**An antibody against a SocA-like Panacea domain: side chains at an aromatic and basic surface**

The surface covered here mixes greasy, aromatic and positively charged patches. It belongs to an antitoxin SocA-like Panacea domain-containing protein from Bacteria, and the binder is an antibody Fv, a heavy and a light variable domain. The structures and the binding outcomes below all come from computational prediction; none has been measured.

Target sequence: MTARPIQIAEYILSECKKRWPEQAVSTMKLQKLLYYAQAWSLVWDSTELFEEDFQAWANGPVLPELYQMHRGRYKVDDQWAAAHREASGFPPFIPSTEQGETLDSVIEFYGPRSAQWLSDLTHKEQPWIEARRDCGPLERSNEVITKDSMYEYYDSLA

Starting antibody, heavy and light domains: VH: QVQLVQSGAEVKKPGSSVKVSCKASGGSISGYWHSWVRQAPGQGLEWMGGIILAEDWTNYAQKFQGRVTITADESTSTAYMELSSLRSEDTAVYYCARGDGDDDDDDDDDLQGLDIWGQGTTVTVSS VL: QSALTQPASVSASPGQSITISCTGTSSDVDLLEFVSWYQQHPGKAPKLLIFDVNKRPSGVSHRFSGSKSGNTASLTISGLQAEDEADYYCSSDLFWELYVFGTGTKVTVL

The two are predicted to dock like this:
Amino acid sequence: MTARPIQIAEYILSECKKRWPEQAVSTMKLQKLLYYAQAWSLVWDSTELFEEDFQAWANGPVLPELYQMHRGRYKVDDQWAAAHREASGFPPFIPSTEQGETLDSVIEFYGPRSAQWLSDLTHKEQPWIEARRDCGPLERSNEVITKDSMYEYYDSLA
Amino acid sequence: QVQLVQSGAEVKKPGSSVKVSCKASGGSISGYWHSWVRQAPGQGLEWMGGIILAEDWTNYAQKFQGRVTITADESTSTAYMELSSLRSEDTAVYYCARGDGDDDDDDDDDLQGLDIWGQGTTVTVSS
Amino acid sequence: QSALTQPASVSASPGQSITISCTGTSSDVDLLEFVSWYQQHPGKAPKLLIFDVNKRPSGVSHRFSGSKSGNTASLTISGLQAEDEADYYCSSDLFWELYVFGTGTKVTVL
Repeated sequence: MTARPIQIAEYILSECKKRWPEQAVSTMKLQKLLYYAQAWSLVWDSTELFEEDFQAWANGPVLPELYQMHRGRYKVDDQWAAAHREASGFPPFIPSTEQGETLDSVIEFYGPRSAQWLSDLTHKEQPWIEARRDCGPLERSNEVITKDSMYEYYDSLA
Repeated sequence: QVQLVQSGAEVKKPGSSVKVSCKASGGSISGYWHSWVRQAPGQGLEWMGGIILAEDWTNYAQKFQGRVTITADESTSTAYMELSSLRSEDTAVYYCARGDGDDDDDDDDDLQGLDIWGQGTTVTVSS
Repeated sequence: QSALTQPASVSASPGQSITISCTGTSSDVDLLEFVSWYQQHPGKAPKLLIFDVNKRPSGVSHRFSGSKSGNTASLTISGLQAEDEADYYCSSDLFWELYVFGTGTKVTVL
């Protein structure tokens, strides 16, 4: 059974706090970490973490429903995520062994990077570029970045 | 308590560049949203862009993309805005401003508007 | 063009109340969720009056209040005084994506 984005967000934020307890995670960075978590789950684990699709916003991939939860905040933590998860009635995410290994790798590689570095990286990669093909550089767009587009590109890097 | 002190007035020729500084006294600049806003004579306020240094993140208004560069230096508590390829219509007062909002604590009661403004820097572009 | 439209001018006599509107035009994003209001006297930097729709910073008179209904935010100045004669701007802060000022309103105290 697939999780919900808020359940994965809580897990990622909790793991970031363990590794970097003095650093808050920006809302933009959280969105990018979720993007790469989904991308590498599709490639390494042959399964999605969640059903929701990212949209190709000007500053990189975004989950609109999660955006509505963190709107008005620059930074979030695992307590914020837990509150939203509980309010929505979902249990904590407990990863399988394979999911845990995938998430550890994503957090280790992408977690130390700035939100700007991650955003700039997504702008150079085909899933975002293809979804933005008919947009100006700063034009708003609700175009979906499909799971197939993500799988195709990130599998080519593995 | 925190004050933003901007560099002095400048007169520039068309085609040149200007770099305006904004020094924060009495506090850090790292965790705050620092914006640059300009106002041409008799005109309204126009947002140009902003920076959150701690996130290494900048964003620019579409009108200025490609001509504006916003940077900051934490060691001197100074933000900078550079506007290139100047034209006569770039004649304006340039303000730096910041929100005294969430610094490291996600308290919803923090200020989110631009509550601290520099004195403004007049840039005149004339041939 | 600004996505936030204000009336060009509003005038009233001392002691009266005025309301300045700020109307969003974008269909895809609620530009009015985190509205702020600024006051600017001639030759001076803007001053924050209202943030987050209706919150007032410390030191700002209780005569200034903000509200929002539908696609319009409003600034109300009660008990109008001569020193309230200034330009007023609304703004929207969409965090890391968009920041915009309204078209501005000149308030004249008669």

Residues are numbered sequentially along each chain shown. Those marked heavy or light are the antibody's; all others are the target's. In the starting model, heavy W57 lies against M28, N59 and Q116, and heavy E55 hydrogen-bonds to S26. On the light chain, W96 packs among M28, V62 and Y67, while E33 and E97 form salt bridges with R71 and R140. Each variant below is compared with the best design so far.

1. The first variant carries light D30R+E97H. It is predicted to bind more weakly, so the starting design stays in place. Before the change, the backbone of light D30 hydrogen-bonds to R71, and light E97 pairs with R140 and packs on W57. The variant has no reliably modelled pose, so its new contacts can't be read. One likely factor is charge: arginine at light 30 brings a positive group towards the target's own R71.

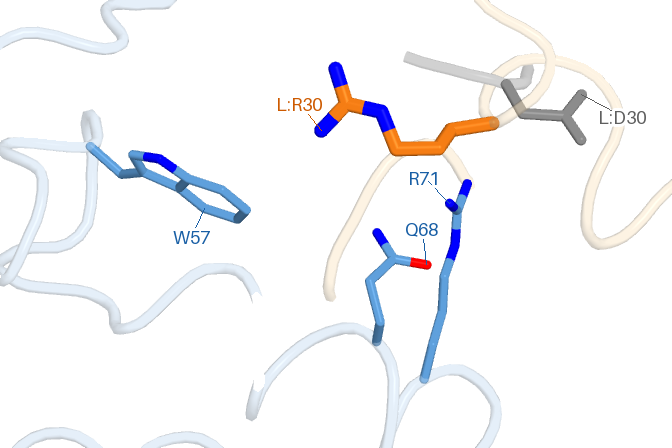
Light D30R, with the variant laid onto the earlier design's pose: old side chain gray, new one orange, and target residues W57, Q68 and R71 blue. Throughout, dashed lines are the polar contacts of just the one model drawn; only those that persist from model to model count as bonds in the text.

2. Heavy E55Q+D102T is predicted to impair binding, and the starting design is kept. Heavy E55 hydrogen-bonds to S26 and packs against it; heavy D102 makes only slight contact with K75. Both mutations remove a negative charge, which may matter close to a lysine. The pose is again too uncertain to show what replaces these contacts.

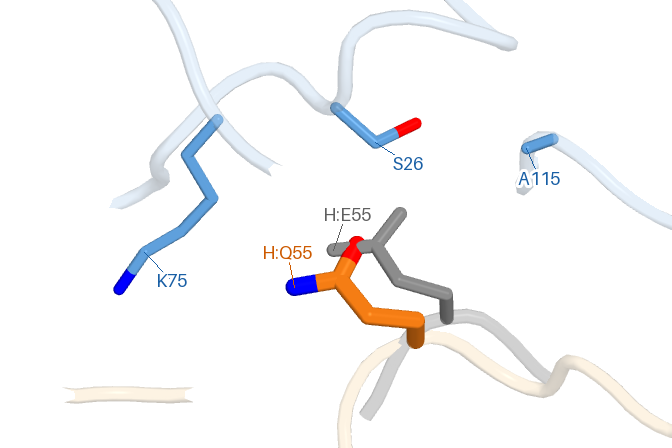
Heavy E55Q beside target residues S26, K75 and A115.

3. The next variant combines heavy W33Y with light L94Y+W96F. Its predicted affinity is higher, and it becomes the best design so far. Light Y94 now packs on W57 and R140, where leucine had only grazed the target. Light F96 touches less than the tryptophan did, but its neighbor light F95 gains contact with Q31 and W57. Heavy 33 has little contact before or after, and the salt bridge from light E33 to R71 is lost. A plausible gain is the aromatic ring at light 94, which suits both a tryptophan and an arginine, though the three mutations can't be separated.

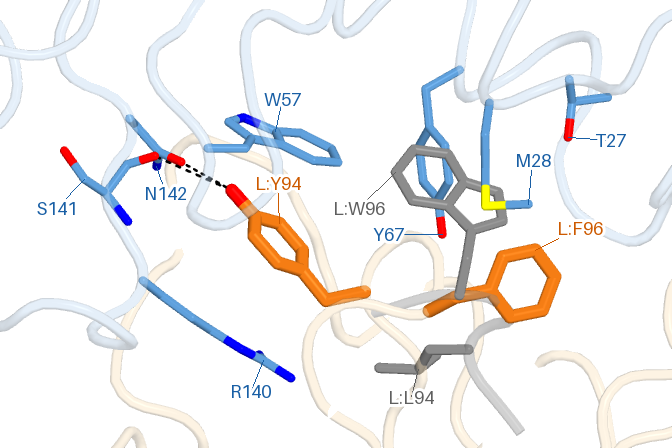
Light W96F and L94Y with target residues T27, M28, W57, Y67, R140, S141 and N142.

4. Heavy A54L+light F95N is predicted to bind more weakly and is set aside. Light F95 sits in a pocket lined by T27, M28, Q31, W57, V62, Y67 and H70, while heavy A54 only skims Y74. No dependable pose emerges for the variant. Asparagine is smaller and polar, so it would probably fill this largely greasy pocket poorly.

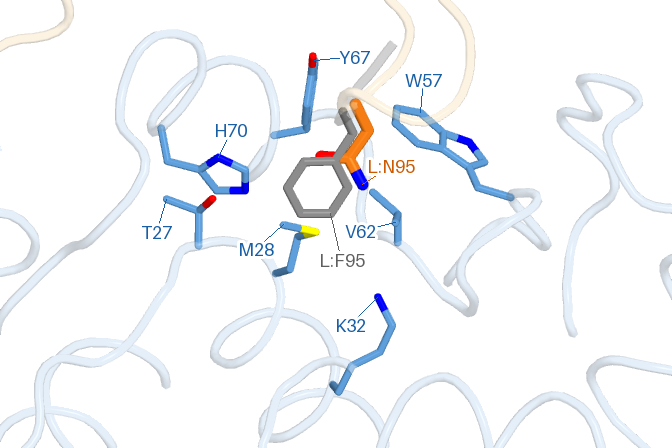
Light F95N with target residues T27, M28, K32, W57, V62, Y67 and H70.

5. Light L31Y+E97L is predicted to improve binding by a large margin, and it is carried forward. Light Y31 still packs on R140 and adds a backbone hydrogen bond to it. Light E97 had packed on W57, A58 and N59 and hydrogen-bonded to the backbone of A58 and N59; leucine gives all that up and only brushes Y74. Elsewhere, heavy D109 gains a salt bridge with R73. Leucine may help by sparing the cost of stripping water from a charged group, but the pair doesn't show which mutation matters more.

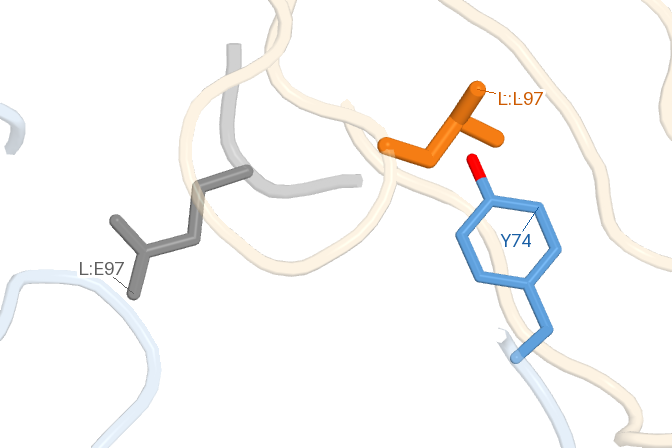
Light E97L near target residue Y74, with the old binder laid onto the new pose.

6. Heavy W57T+L111F comes with light L97R. The variant is predicted to bind far more weakly, so the best design so far is unchanged. Heavy W57 had packed across M28, N59, A115, Q116 and S119, and heavy L111 had packed on G72 and Y74 and shared a backbone hydrogen bond with G72. The model can't place the variant with confidence. Threonine is much too small to cover what the tryptophan covered, which probably contributes, but the other two mutations may share the blame.

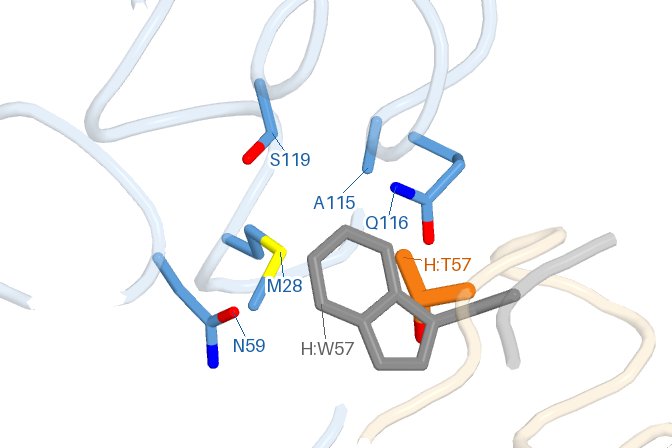
Heavy W57T with target residues M28, N59, A115, Q116 and S119.

7. Heavy E55Q+D56H has lower predicted affinity and is not kept. Glutamine at heavy 55 still packs on S26 but loses the hydrogen bond, and heavy 56 stays at the edge of the interface either way. The salt bridge between heavy D109 and R73 also disappears, although heavy D106 and D110 pick up contacts in the same region. The loss of negative charge facing a basic surface is a reasonable, unproven explanation.

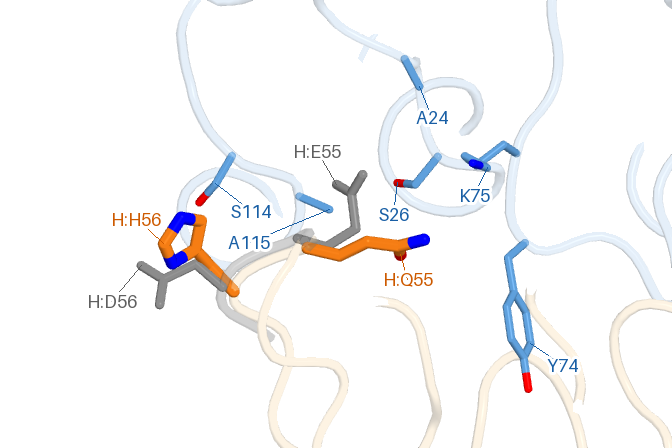
Heavy E55Q and D56H with target residues A24, S26, Y74, K75, S114 and A115.

8. Light E33D+F95G is predicted to impair binding severely, and the best design so far stands. Glycine has no side chain to fill the pocket that light F95 occupied, and this is the likeliest source of the loss. The whole pose shifts, with light F96 moving onto T27, V62 and Y67. Light D33, one carbon shorter than glutamate, loses its contacts with Y67 and the salt bridge with R71, keeping only a backbone hydrogen bond to that arginine.

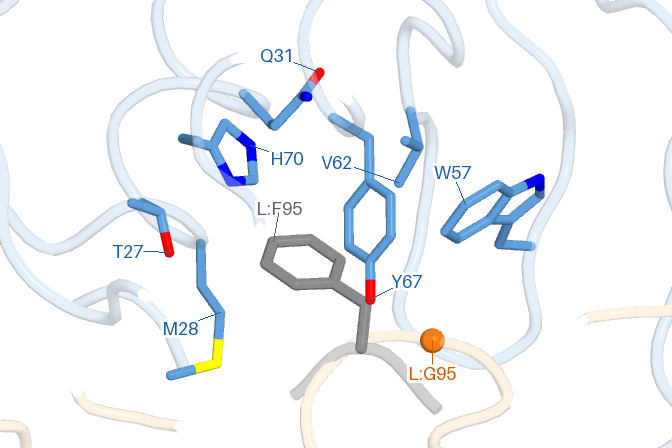
Light F95G with target residues T27, M28, Q31, W57, V62, Y67 and H70.

9. The light chain alone changes in Y31R+E33W+Y94W, which is predicted to bind much more weakly and is dropped. In the parent, light Y31 and Y94 pack on R140, and light E33 hydrogen-bonds to Y67 and pairs with R71. The variant's pose is unreliable. Charge offers a simple inference: the mutations add a positive group near R140 and remove the negative one that faced R71.

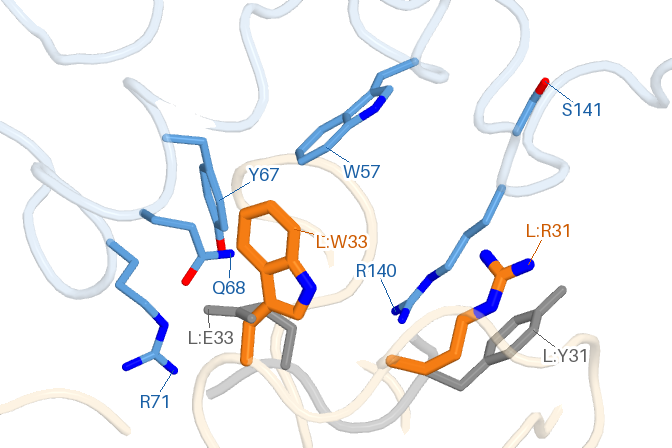
Light Y31R and E33W, with the variant laid onto the earlier design's pose, near target residues W57, Y67, Q68, R71, R140 and S141.

10. Heavy D110L+light Y31L sharply lowers predicted affinity, so nothing is carried forward. Light L31 still packs on R140 but loses the backbone hydrogen bond, and heavy L110 now packs on R73. Meanwhile the salt bridge from heavy D109 to R73 and the hydrogen bond from light E33 to Y67 vanish. Leucine lacks the aromatic ring that can sit favorably against an arginine's charge, which may be part of the reason.

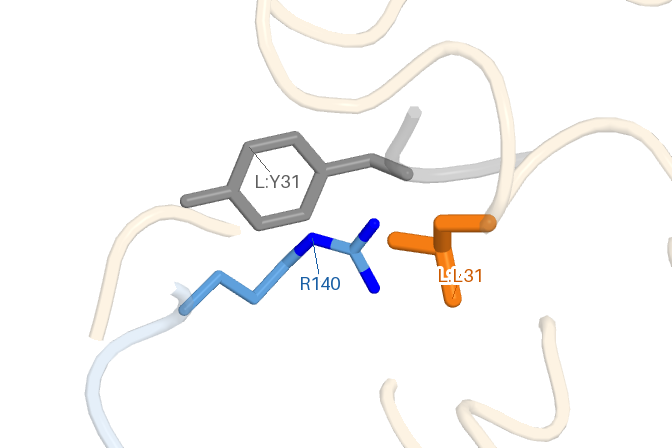
Light Y31L beside target residue R140.

11. Heavy D109P+light L98N is predicted to bind more tightly and becomes the best design so far. Proline gives up the salt bridge with R73 and only grazes G72. At light 98, leucine had made slight contact with A58, L138 and R140; asparagine forms a backbone hydrogen bond to R140. That new bond may help, but the variant doesn't separate it from the effect of the proline.

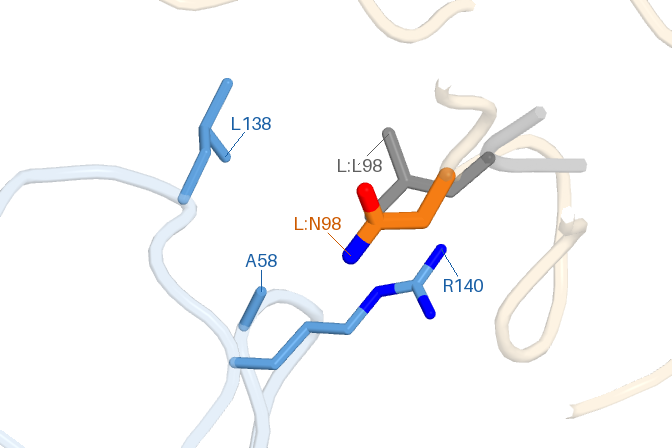
Light L98N with target residues A58, L138 and R140.

12. Light Y31L+L97E is predicted to be far worse, and the best design so far holds. Glutamate at light 97 packs on W57, A58 and N59 and hydrogen-bonds to the backbone of A58, whereas leucine there had no steady contact. Light L31 keeps its packing on R140. The added contacts evidently don't predict the outcome; the cost of burying a charge is one possible reason.

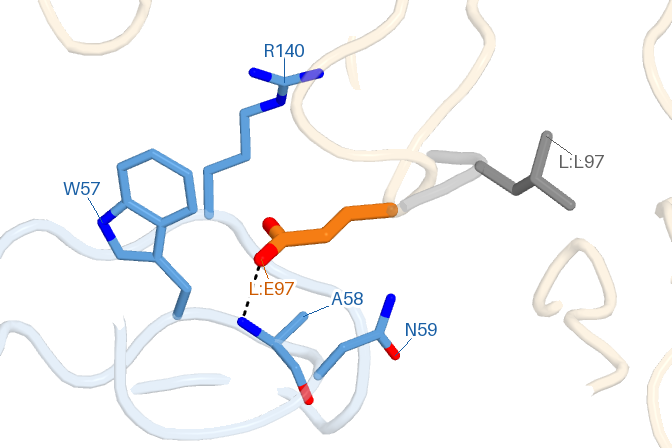
Light L97E, with the old binder laid onto the new pose, near target residues W57, A58, N59 and R140.

13. Heavy E55D+light N98D is predicted to weaken binding greatly and is discarded. Heavy D55 hydrogen-bonds to S26 and reaches A115, but no longer packs on Y74. Light D98 loses the backbone hydrogen bond to R140, and light E33 loses its hydrogen bond to Y67. The shorter side chain at heavy 55 may explain the lost contact with Y74, but not how much each mutation costs.

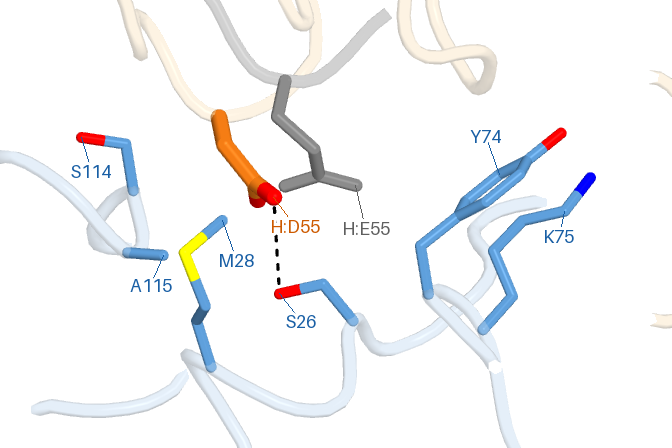
Heavy E55D with target residues S26, M28, Y74, K75, S114 and A115.

14. Heavy Q112M+light Y31L is predicted to bind more weakly, leaving the best design so far as it was. Heavy 112 has no steady contact in either form. Light L31 packs on R140 and S141 and even gains a backbone hydrogen bond to R140, while light D28 loses one to N142. These contacts don't clearly account for the result, though losing the aromatic ring beside R140 remains a candidate.

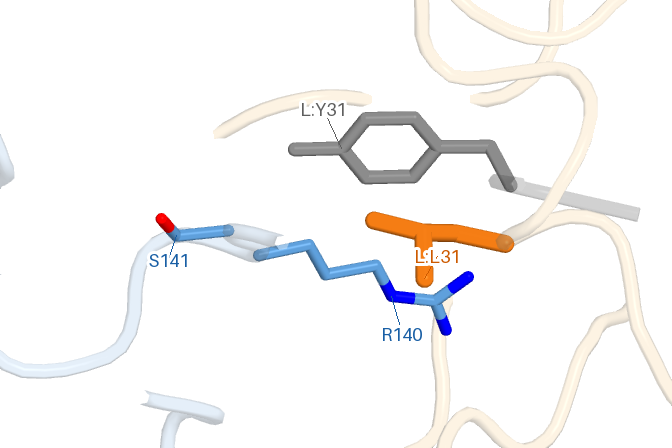
Light Y31L, with the old binder laid onto the new pose, near target residues R140 and S141.

15. Heavy Q112M+light L97E brings a large predicted loss and is not adopted. Heavy M112 now packs on G72, and light E97 again contacts W57, A58 and N59, with hydrogen bonds to the backbone of the last two. In exchange, light F95 and F96 lose their backbone hydrogen bonds to N59, and light E33 loses its bond to Y67. The new glutamate may be disturbing its neighbors.

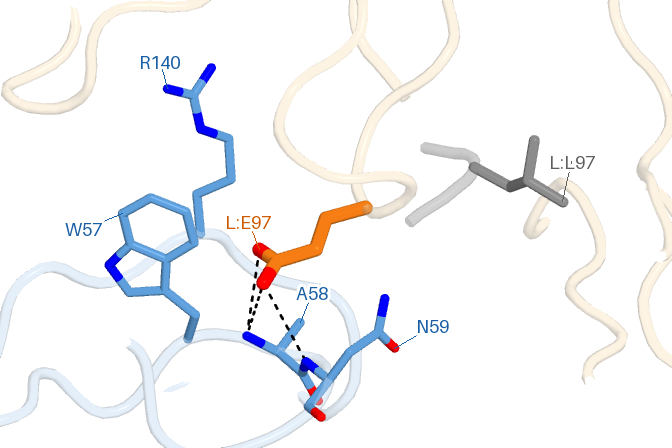
Light L97E, with the old binder laid onto the new pose, near target residues W57, A58, N59 and R140.

16. Heavy D108Y+light L97E is also predicted to be far worse, and it is rejected. Heavy Y108 merely grazes R73. Light E97 makes the same contacts with W57, A58 and N59, and light F95 loses its backbone hydrogen bond to N59. As the extra contacts bring no predicted benefit, the cost of burying a charge is again a fair inference.

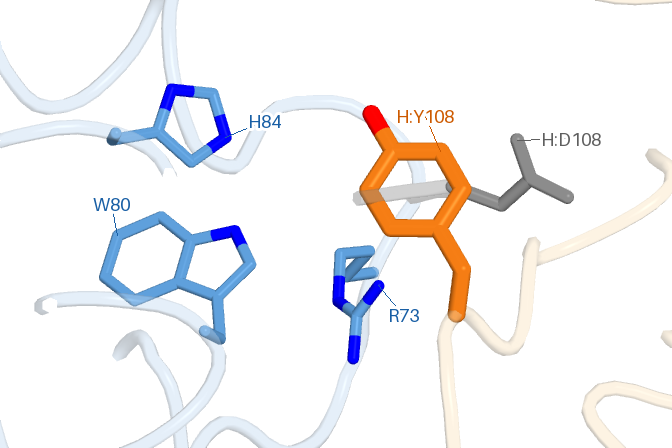
Heavy D108Y, with the old binder laid onto the new pose, near target residues R73, W80 and H84.

The overall best is the variant with heavy D109P+light L98N, built on the two earlier improvements. It is predicted to bind far more tightly than the starting design, through an interface modelled with moderate confidence.

Final antibody, heavy and light domains: VH: QVQLVQSGAEVKKPGSSVKVSCKASGGSISGYYHSWVRQAPGQGLEWMGGIILAEDWTNYAQKFQGRVTITADESTSTAYMELSSLRSEDTAVYYCARGDGDDDDDDDPDLQGLDIWGQGTTVTVSS VL: QSALTQPASVSASPGQSITISCTGTSSDVDYLEFVSWYQQHPGKAPKLLIFDVNKRPSGVSHRFSGSKSGNTASLTISGLQAEDEADYYCSSDYFFLNYVFGTGTKVTVL

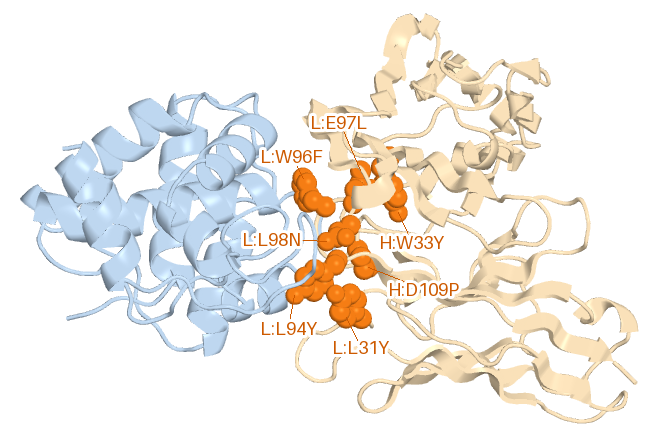
The whole final complex, with the target pale blue, the binder pale orange, and the side chains that differ from the start shown as orange spheres.

What does this target want from a binder? The predictions favor a large aromatic at light 95, where phenylalanine fills the pocket around M28, W57 and Y67; asparagine and glycine both appear in weaker variants. Heavy W57 provides the other broad contact, over M28 and Q116, and the one variant with threonine there fares far worse.

Around the arginines, the predictions favor tyrosine at light 31 and 94, against R140, and glutamate at light 33, facing R71 and Y67. Glutamate also looks best at heavy 55, since glutamine and aspartate both accompany losses. Asparagine at light 98 is favored over aspartate.

The clearest warning concerns light 97. Leucine is favored there although it touches little, and glutamate returns with three different partners, each time with a large predicted loss despite its added contacts. Arginine and histidine there also appear only in weaker variants. More contacts, then, need not mean better predicted binding.

Every variant joins at least two mutations, so these preferences are inferences rather than isolated effects. That doubt is greatest for the heavy-chain loop from 108 to 112, where proline at 109 is accepted but the other substitutions always arrive with a suspect partner.